# Nanobody substitutions against a putative Se/S carrier protein-like domain

The target was the putative Se/S carrier protein-like domain-containing protein from Proteinivoraceae.

Target sequence: MGIIITFHTTYDSLKGETVLINAGLEIKIRPIPRHISSDCGLGIEGKIEDKDKIIEVLEENGVEYEGIYNLER

Starting nanobody, numbered sequentially along the chain: QVQLQESGGGLVQAGGSLRLSCAASGNTFGIDDMGWYRQAPGKEREFVASIRSDGETRYADSVKGRFTISRDNAKNTVYLQMNSLKPEDTAVYYCAVRQEGPDSRFLYKLYWGQGTQVTVSS

Co-folded model of the target and the binder:
């Protein structure tokens, strides 16, 4: 089960990746699936069970994200 | 869509106090977490404080004991009382709110205010 975090800019997504890796979270940067957004862009895929920790780390480090979505199964 | 309106910034001498306010309007159903961040020139944006709808608070270590976050759920407004201000507190302060989505596909959205300048002179 996975989630994707979306961002307004590529800079924000790379900052998000850095802080999440530094926190030891299992994540990967990837293109946002078209069913979530028709716009091109990068998001961060993570595990649904890590959702609360991911949010905590992003917000504590001041990372501006747009939203968080479930990946379809 | 949520709109945020910040107020209360300004110029103050070291040791002084300011109180920031941020009112959320628009589609405010499901707002869970409200908080404050700041960004000094040439630095990364950093967390300051947050408060949940149940009143649970969190603070950055750099502001503990000096800043107090509170909220008025009826007005969808969050406040930051800043006491014992230091020149290093100089920054643009941003309000942010996290809104829970209405269904299982859309989990959260994060909204940011435009920022209010706080300048602490020595």
């Amino acid at each position: 089960m996975g989630i994707i975090i979306t961002f307004h800019t590529t800079y924000d997504s790379l900052k998000g990746e850095t802080v999440l890796i530094n926190a030891g979270l299992e994540i990967k940067i990837r293109p946002i699936p078209r069913h979530i957004s028709s716009d091109c862009g990068l998001g961060i895929e993570g595990k649904i069970e890590d959702k609360d920790k991911i949010i905590e780390v992003l917000e504590e480090n001041g990372v501006e994200y747009e939203g968080i979505y479930n990946l379809e199964r | 869509q949520v709109q945020l309106q910040e107020s209360g910034g300004g110029l103050v001498q070291a040791g002084g106090s300011l109180r920031l306010s941020c009112a959320a309007s628009g589609n405010t159903f499901g707002i869970d977490d409200m908080g404050w961040y700041r960004q000094a020139p040439g630095k990364e944006r950093e967390f300051v404080a947050s408060i949940r709808s149940d009143g649970e608070t969190r603070y950055a270590d750099s502001v503990k004991g000096r800043f107090t976050i509170s909220r008025d759920n009826a007005k969808n407004t969050v406040y930051l009382q800043m006491n014992s201000l230091k020149p290093e507190d100089t920054a643009v302060y941003y309000c942010a709110v996290r809104q829970e989505g209405p269904d299982s596909r859309f989990l959260y959205k994060l909204y940011w205010g435009q920022g209010t300048q706080v300048t602490v002179s020595s």

All structures and effects on binding came from computational prediction, and none was measured.

## Trial 1: L to Y at position 110

In the binder's CDR3, L110 rested against target Y65 and formed a backbone hydrogen bond with target E66. Substituting Y was predicted to be deleterious, so the starting design remained the current lead. The variant could not be placed reliably on the target, perhaps because the ring was too bulky here.

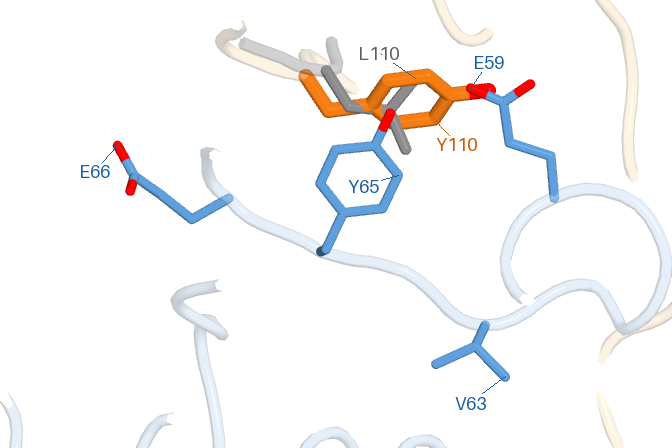
L (gray) to Y (orange) at position 110, with target E59, V63, Y65 and E66 in blue. In every panel, a dashed line is a polar contact in that particular model; the text goes by what most predictions agree on, which may be fewer bonds.

## Trial 2: R to Y at position 58, Y to L at position 108

Binder R58, in CDR2, formed a salt bridge with target E60. Y108, in CDR3, lay against target K51, I55 and I68 and paired with the I68 backbone. Predicted affinity decreased sharply when both were replaced. No dependable binding geometry emerged, and losing either the charge or the aromatic ring could have been responsible.

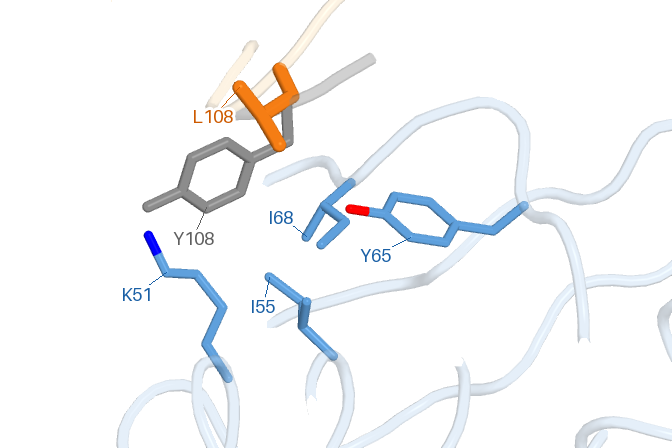
Y to L at position 108, with target K51, I55, Y65 and I68.

## Trial 3: L to I at position 107, L to R at position 110

CDR3 residue L107 also paired with the backbone of target I68 and contacted I68, Y69 and N70, while binder L110 touched target Y65. The substitutions were expected to hurt. The modelled complex was too uncertain to say whether the altered branching or the added charge mattered.

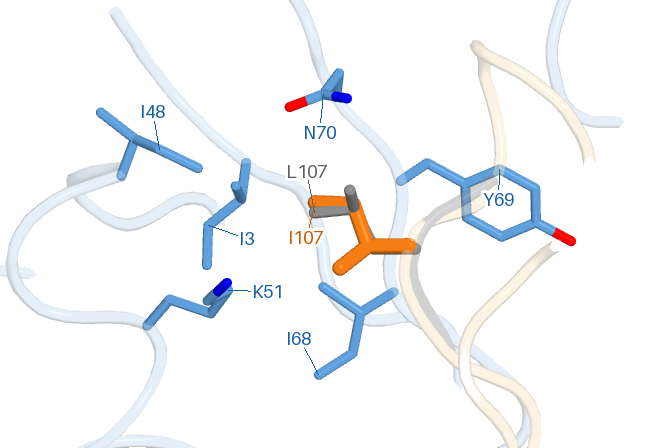
L to I at position 107, with target residues including I68, Y69 and N70.

## Trial 4: F to L at position 106

The ring of F106, in CDR3, sat against target Y69. With L in its place, predicted affinity increased greatly, and this variant became the current lead. L106 still met Y69, while binder Y108 lost its packing against target I68. A smaller, flexible hydrophobic group may have fitted Y69 better, although the contacts did not explain so large a gain.

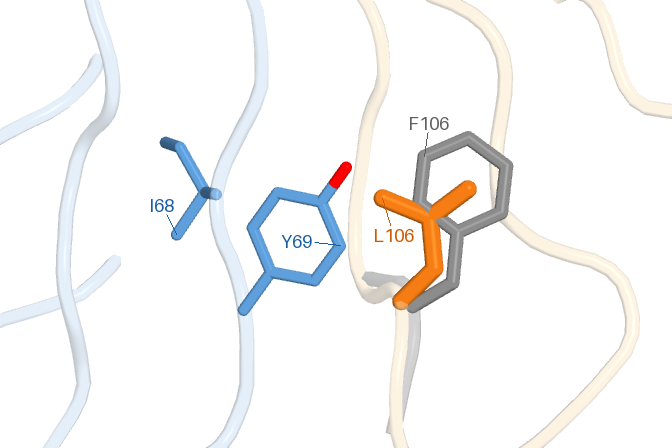
F to L at position 106, with target I68 and Y69.

## Trial 5: R to I at position 98, L to F at position 110

CDR3 residue R98 leaned on target I55 and formed a salt bridge with target E59, and binder L110 still met target Y65. This pair was predicted to be strongly deleterious. No reliable pose was found. I cannot form a salt bridge and F adds bulk, so either may have contributed.

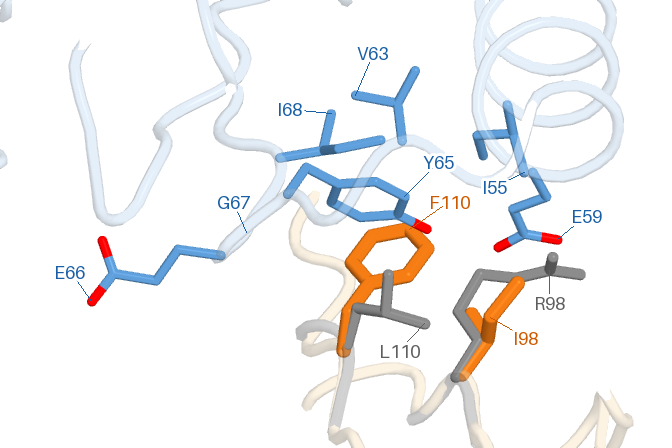
R to I at position 98 and L to F at position 110, overlaid on the earlier design's pose, with target residues including I55, E59 and Y65.

## Trial 6: R to T at position 105, L to F at position 106

In CDR3, R105 shared a backbone hydrogen bond with target N70, and L106 touched target Y69. The combination was predicted to be neutral and was not kept. T105 lost the hydrogen bond and only grazed Y69, F106 contacted Y69, and binder Y108 regained its packing against target I68. Given trial 4, T105 may have offset the return of F, though the contacts did not show how.

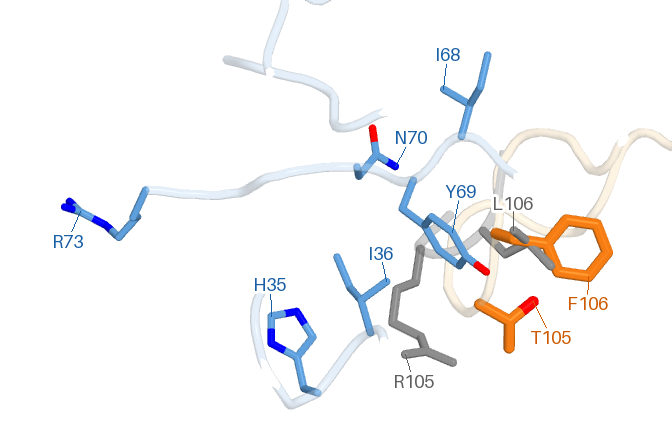
R to T at position 105 and L to F at position 106, with target residues including Y69, N70 and R73.

## Trial 7: R to I at position 98

Binder R98, which contacted target I55 and E59, was now replaced alone. Predicted affinity decreased steeply, and the variant had no trustworthy pose. A hydrophobic side chain was apparently not enough here, probably because I lacked the charge and reach to engage E59.

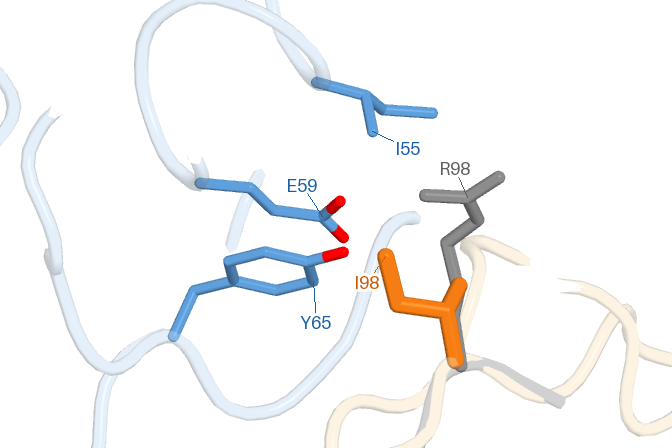
R to I at position 98, overlaid on the earlier design's pose, with target I55, E59 and Y65.

## Trial 8: R to K at position 98, R to S at position 105

Binder R98 spanned target I55 and E59, and R105 paired with the backbone of target N70. Replacing both was expected to hurt badly. K98 kept the salt bridge but lost I55, while S105 kept the backbone bond. Charge alone may therefore be insufficient at 98, although that substitution was not isolated.

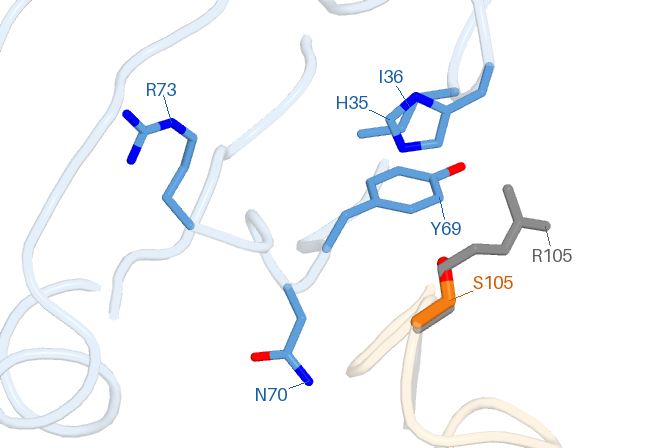
R to S at position 105, with target residues including H35, N70 and R73.

## Trial 9: S to E at position 104, L to G at position 110

CDR3 residue S104 only brushed target N70, and binder L110 contacted target Y65 and the E66 backbone. The pair was predicted to be beneficial and was carried into the current lead. E104 lay against target R73 and formed a salt bridge with it, and binder R105 gained packing and a hydrogen bond to R73. G110 gave up Y65 but kept the backbone bond. The new charge pair, reduced bulk at 110, or both could explain the gain.

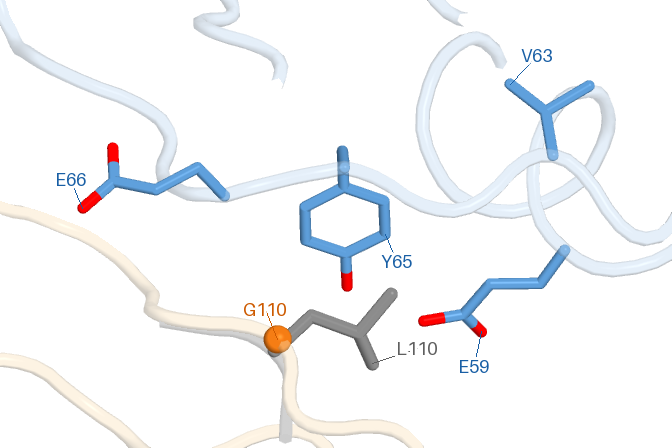
L to G at position 110, with target E59, V63, Y65 and E66.

## Trial 10: R to K at position 98, Y to E at position 108

In the current lead, R98 engaged target I55 and E59, and Y108 covered target K51, I55 and I68. A large decrease in predicted affinity followed the substitutions. The binder's placement was uncertain, but both changes plausibly removed packing around the hydrophobic I55.

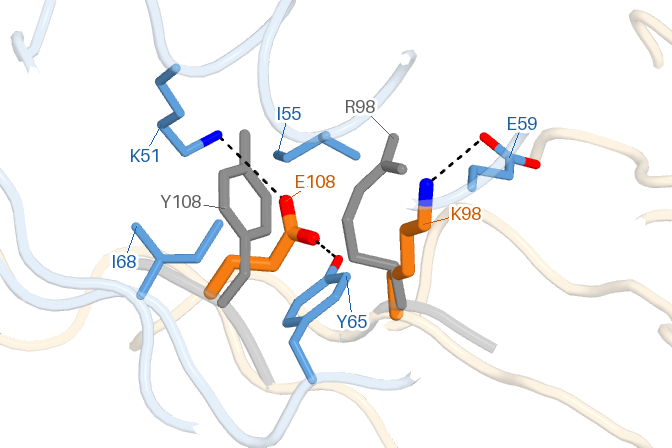
R to K at position 98 and Y to E at position 108, with target K51, I55, E59, Y65 and I68.

## Trial 11: E to A at position 104, Y to R at position 108

Binder E104 held the salt bridge to target R73, and Y108 lay across target K51, I55 and I68. These substitutions were predicted to be deleterious. A104 touched R73 without pairing charges. R108 lost K51 but added a salt bridge to target E59 and a hydrogen bond to target Y65. Binder R98 shifted from I55 toward Y65, and framework F47 lost target E60. The new polar contacts apparently did not repay these losses.

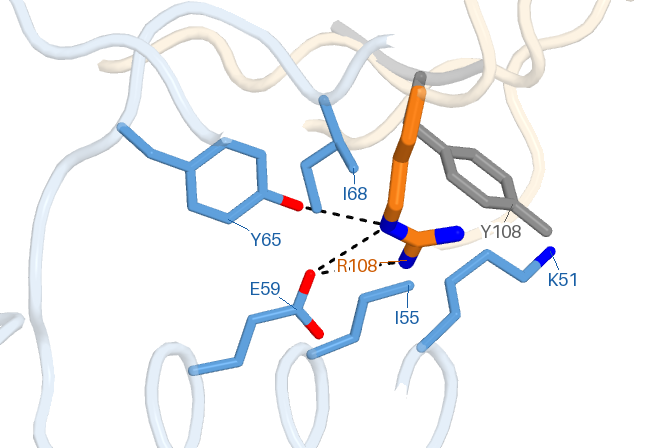
Y to R at position 108, with target K51, I55, E59, Y65 and I68.

## Trial 12: D to P at position 33, E to S at position 56

D33, in CDR1, placed a negative charge near target E59, while E56, in CDR2, had no consistent target contact. Predicted affinity increased, making this variant the current lead. P33 only skimmed E59, and S56 found no steady partner. Relief of repulsion from an acidic surface was a likely reason, though neither substitution was tested alone.

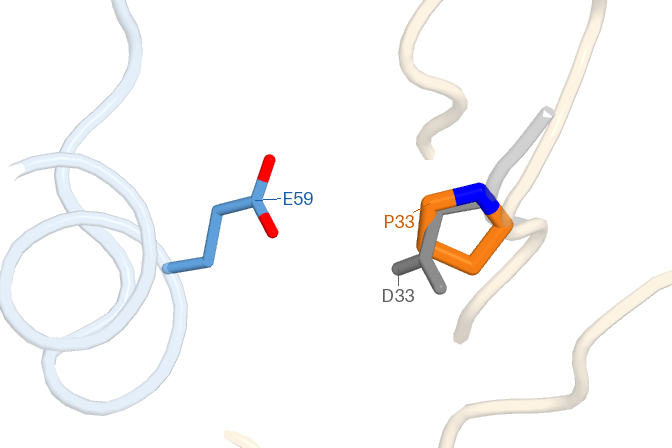
D to P at position 33, with target E59.

## Trial 13: P to Y at position 102, G to L at position 110

CDR3 residue P102 made no lasting target contact, and G110 made only its backbone bond to target E66. Together the substitutions were expected to hurt. Y102 gained no stable contact, while L110 recovered its packing against target Y65. This fitted a preference for G at 110, but removing the rigid P could also have altered the loop.

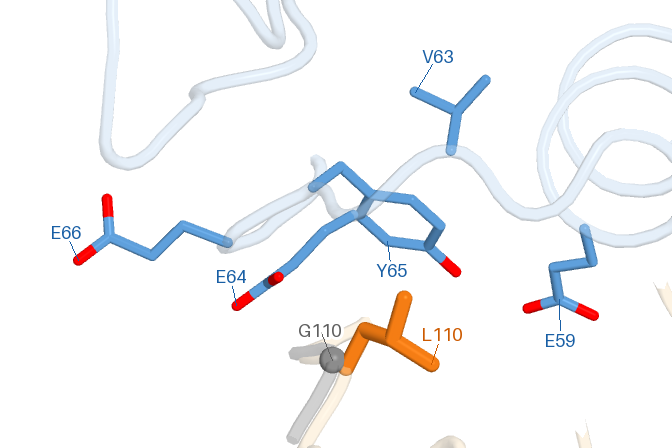
G to L at position 110, with target residues including E59, Y65 and E66.

## Trial 14: P to V at position 33, G to Y at position 110

Binder P33 lightly touched target E59, and G110 paired with the target E66 backbone. Predicted affinity decreased markedly. V33 had no steady contact, while Y110 kept the backbone bond and pressed against target E59 and Y65. Since Y alone had been unfavorable in trial 1, bulk at 110 was the likelier cause.

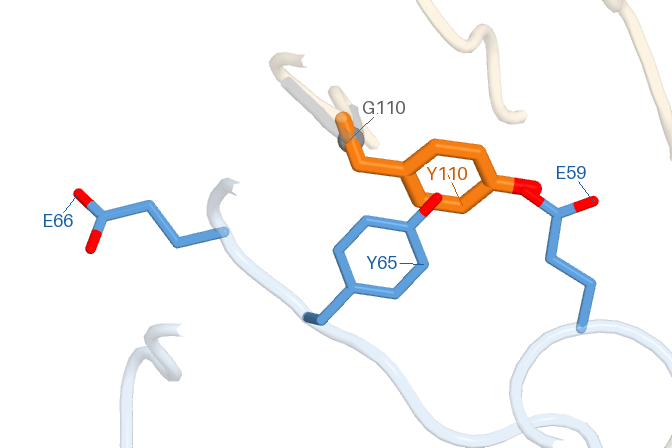
G to Y at position 110, with target E59, Y65 and E66.

## Trial 15: R to N at position 98, R to V at position 105

Binder R98 contacted target I55 and E59, while R105 lay against target H35 and R73 and bonded to the N70 backbone. The change was predicted to be highly deleterious. N98 traded both partners for target Y65, and V105 lost H35. Binder R52 picked up a salt bridge to E59, but in the framework Y37 lost E59 and E44 lost its salt bridge to target K15. The disturbance thus seemed to spread well beyond CDR3.

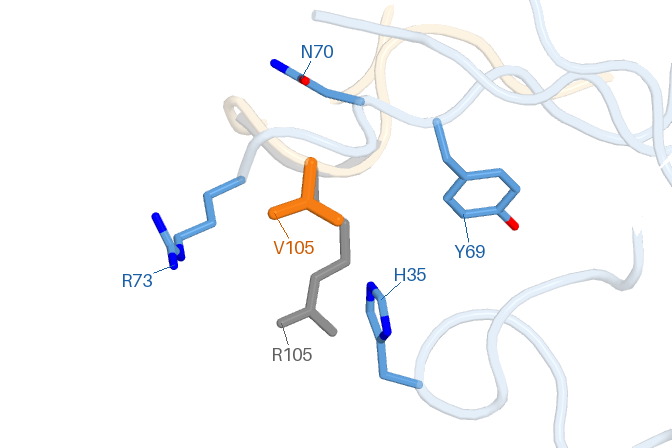
R to V at position 105, with target H35, Y69, N70 and R73.

## Trial 16: R to A at position 58, Y to T at position 108

Binder R58 formed a salt bridge with target E60, and the Y108 side chain rested on target K51 and I55. Shortening both decreased predicted affinity. A58 no longer reached the target, and T108 contacted only target I68, while binder L107 shifted its packing from I68 to K51. The lost salt bridge or the reduced coverage of I55 may have been the cost.

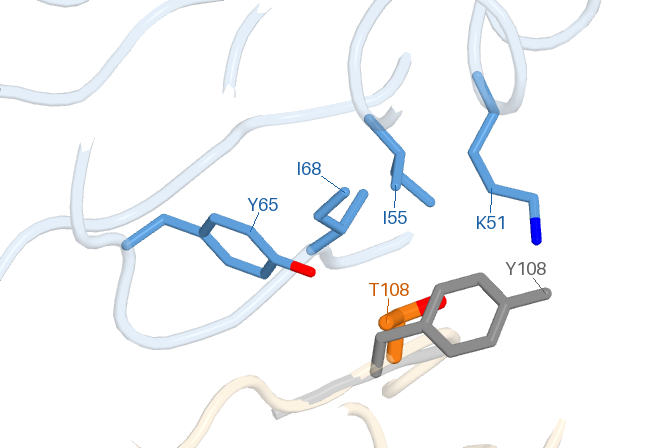
Y to T at position 108, with target K51, I55, Y65 and I68.

## Trial 17: D to S at position 103

D103, in CDR3, had no persistent target contact. Substituting S was expected to make little difference, and the current lead was retained. S103 likewise found no partner, suggesting that this side chain contributed little to the interface.

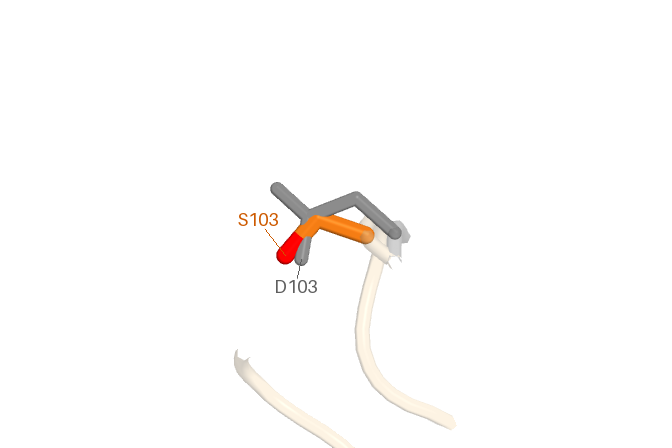
D to S at position 103, with no target residue near enough to be drawn.

## Final design

The best design came from trial 12, with predicted affinity far above that of the start. It carried D to P at position 33, E to S at position 56, S to E at position 104, F to L at position 106 and L to G at position 110.

Final sequence: QVQLQESGGGLVQAGGSLRLSCAASGNTFGIDPMGWYRQAPGKEREFVASIRSDGSTRYADSVKGRFTISRDNAKNTVYLQMNSLKPEDTAVYYCAVRQEGPDERLLYKGYWGQGTQVTVSS

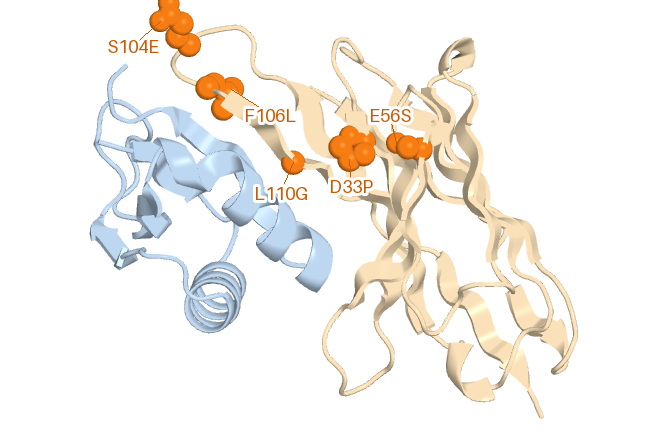
The final complex, with the target pale blue, the binder pale orange and the side chains that differ from the start as orange spheres.

## What the predictions favored

The predictions favored a CDR3 running along the target's strand, with binder positions 105, 107, 108 and 110 hydrogen bonded through their backbones to target N70, I68 and E66. The clearest side-chain preferences were L over F at 106, against target Y69, and R at 98, reaching both target I55 and E59. Every variant lacking R98 was predicted to bind far more weakly, even those with K.

Paired substitutions gave less direct support for an acid at 104 facing target R73, aromatic Y108 over target K51 and I55, basic R58 beside target E60, G at 110, and uncharged residues at 33 and 56. The framework also carried the interface but was never varied: Y37 met target E59 and G62, E44 met target Y11 and K15, F47 met target E60, and R45 and W112 met target E64.

The predictions argued against replacing R98 or Y108, placing a bulky side chain at 110 and, more tentatively, leaving a negative charge near target E59.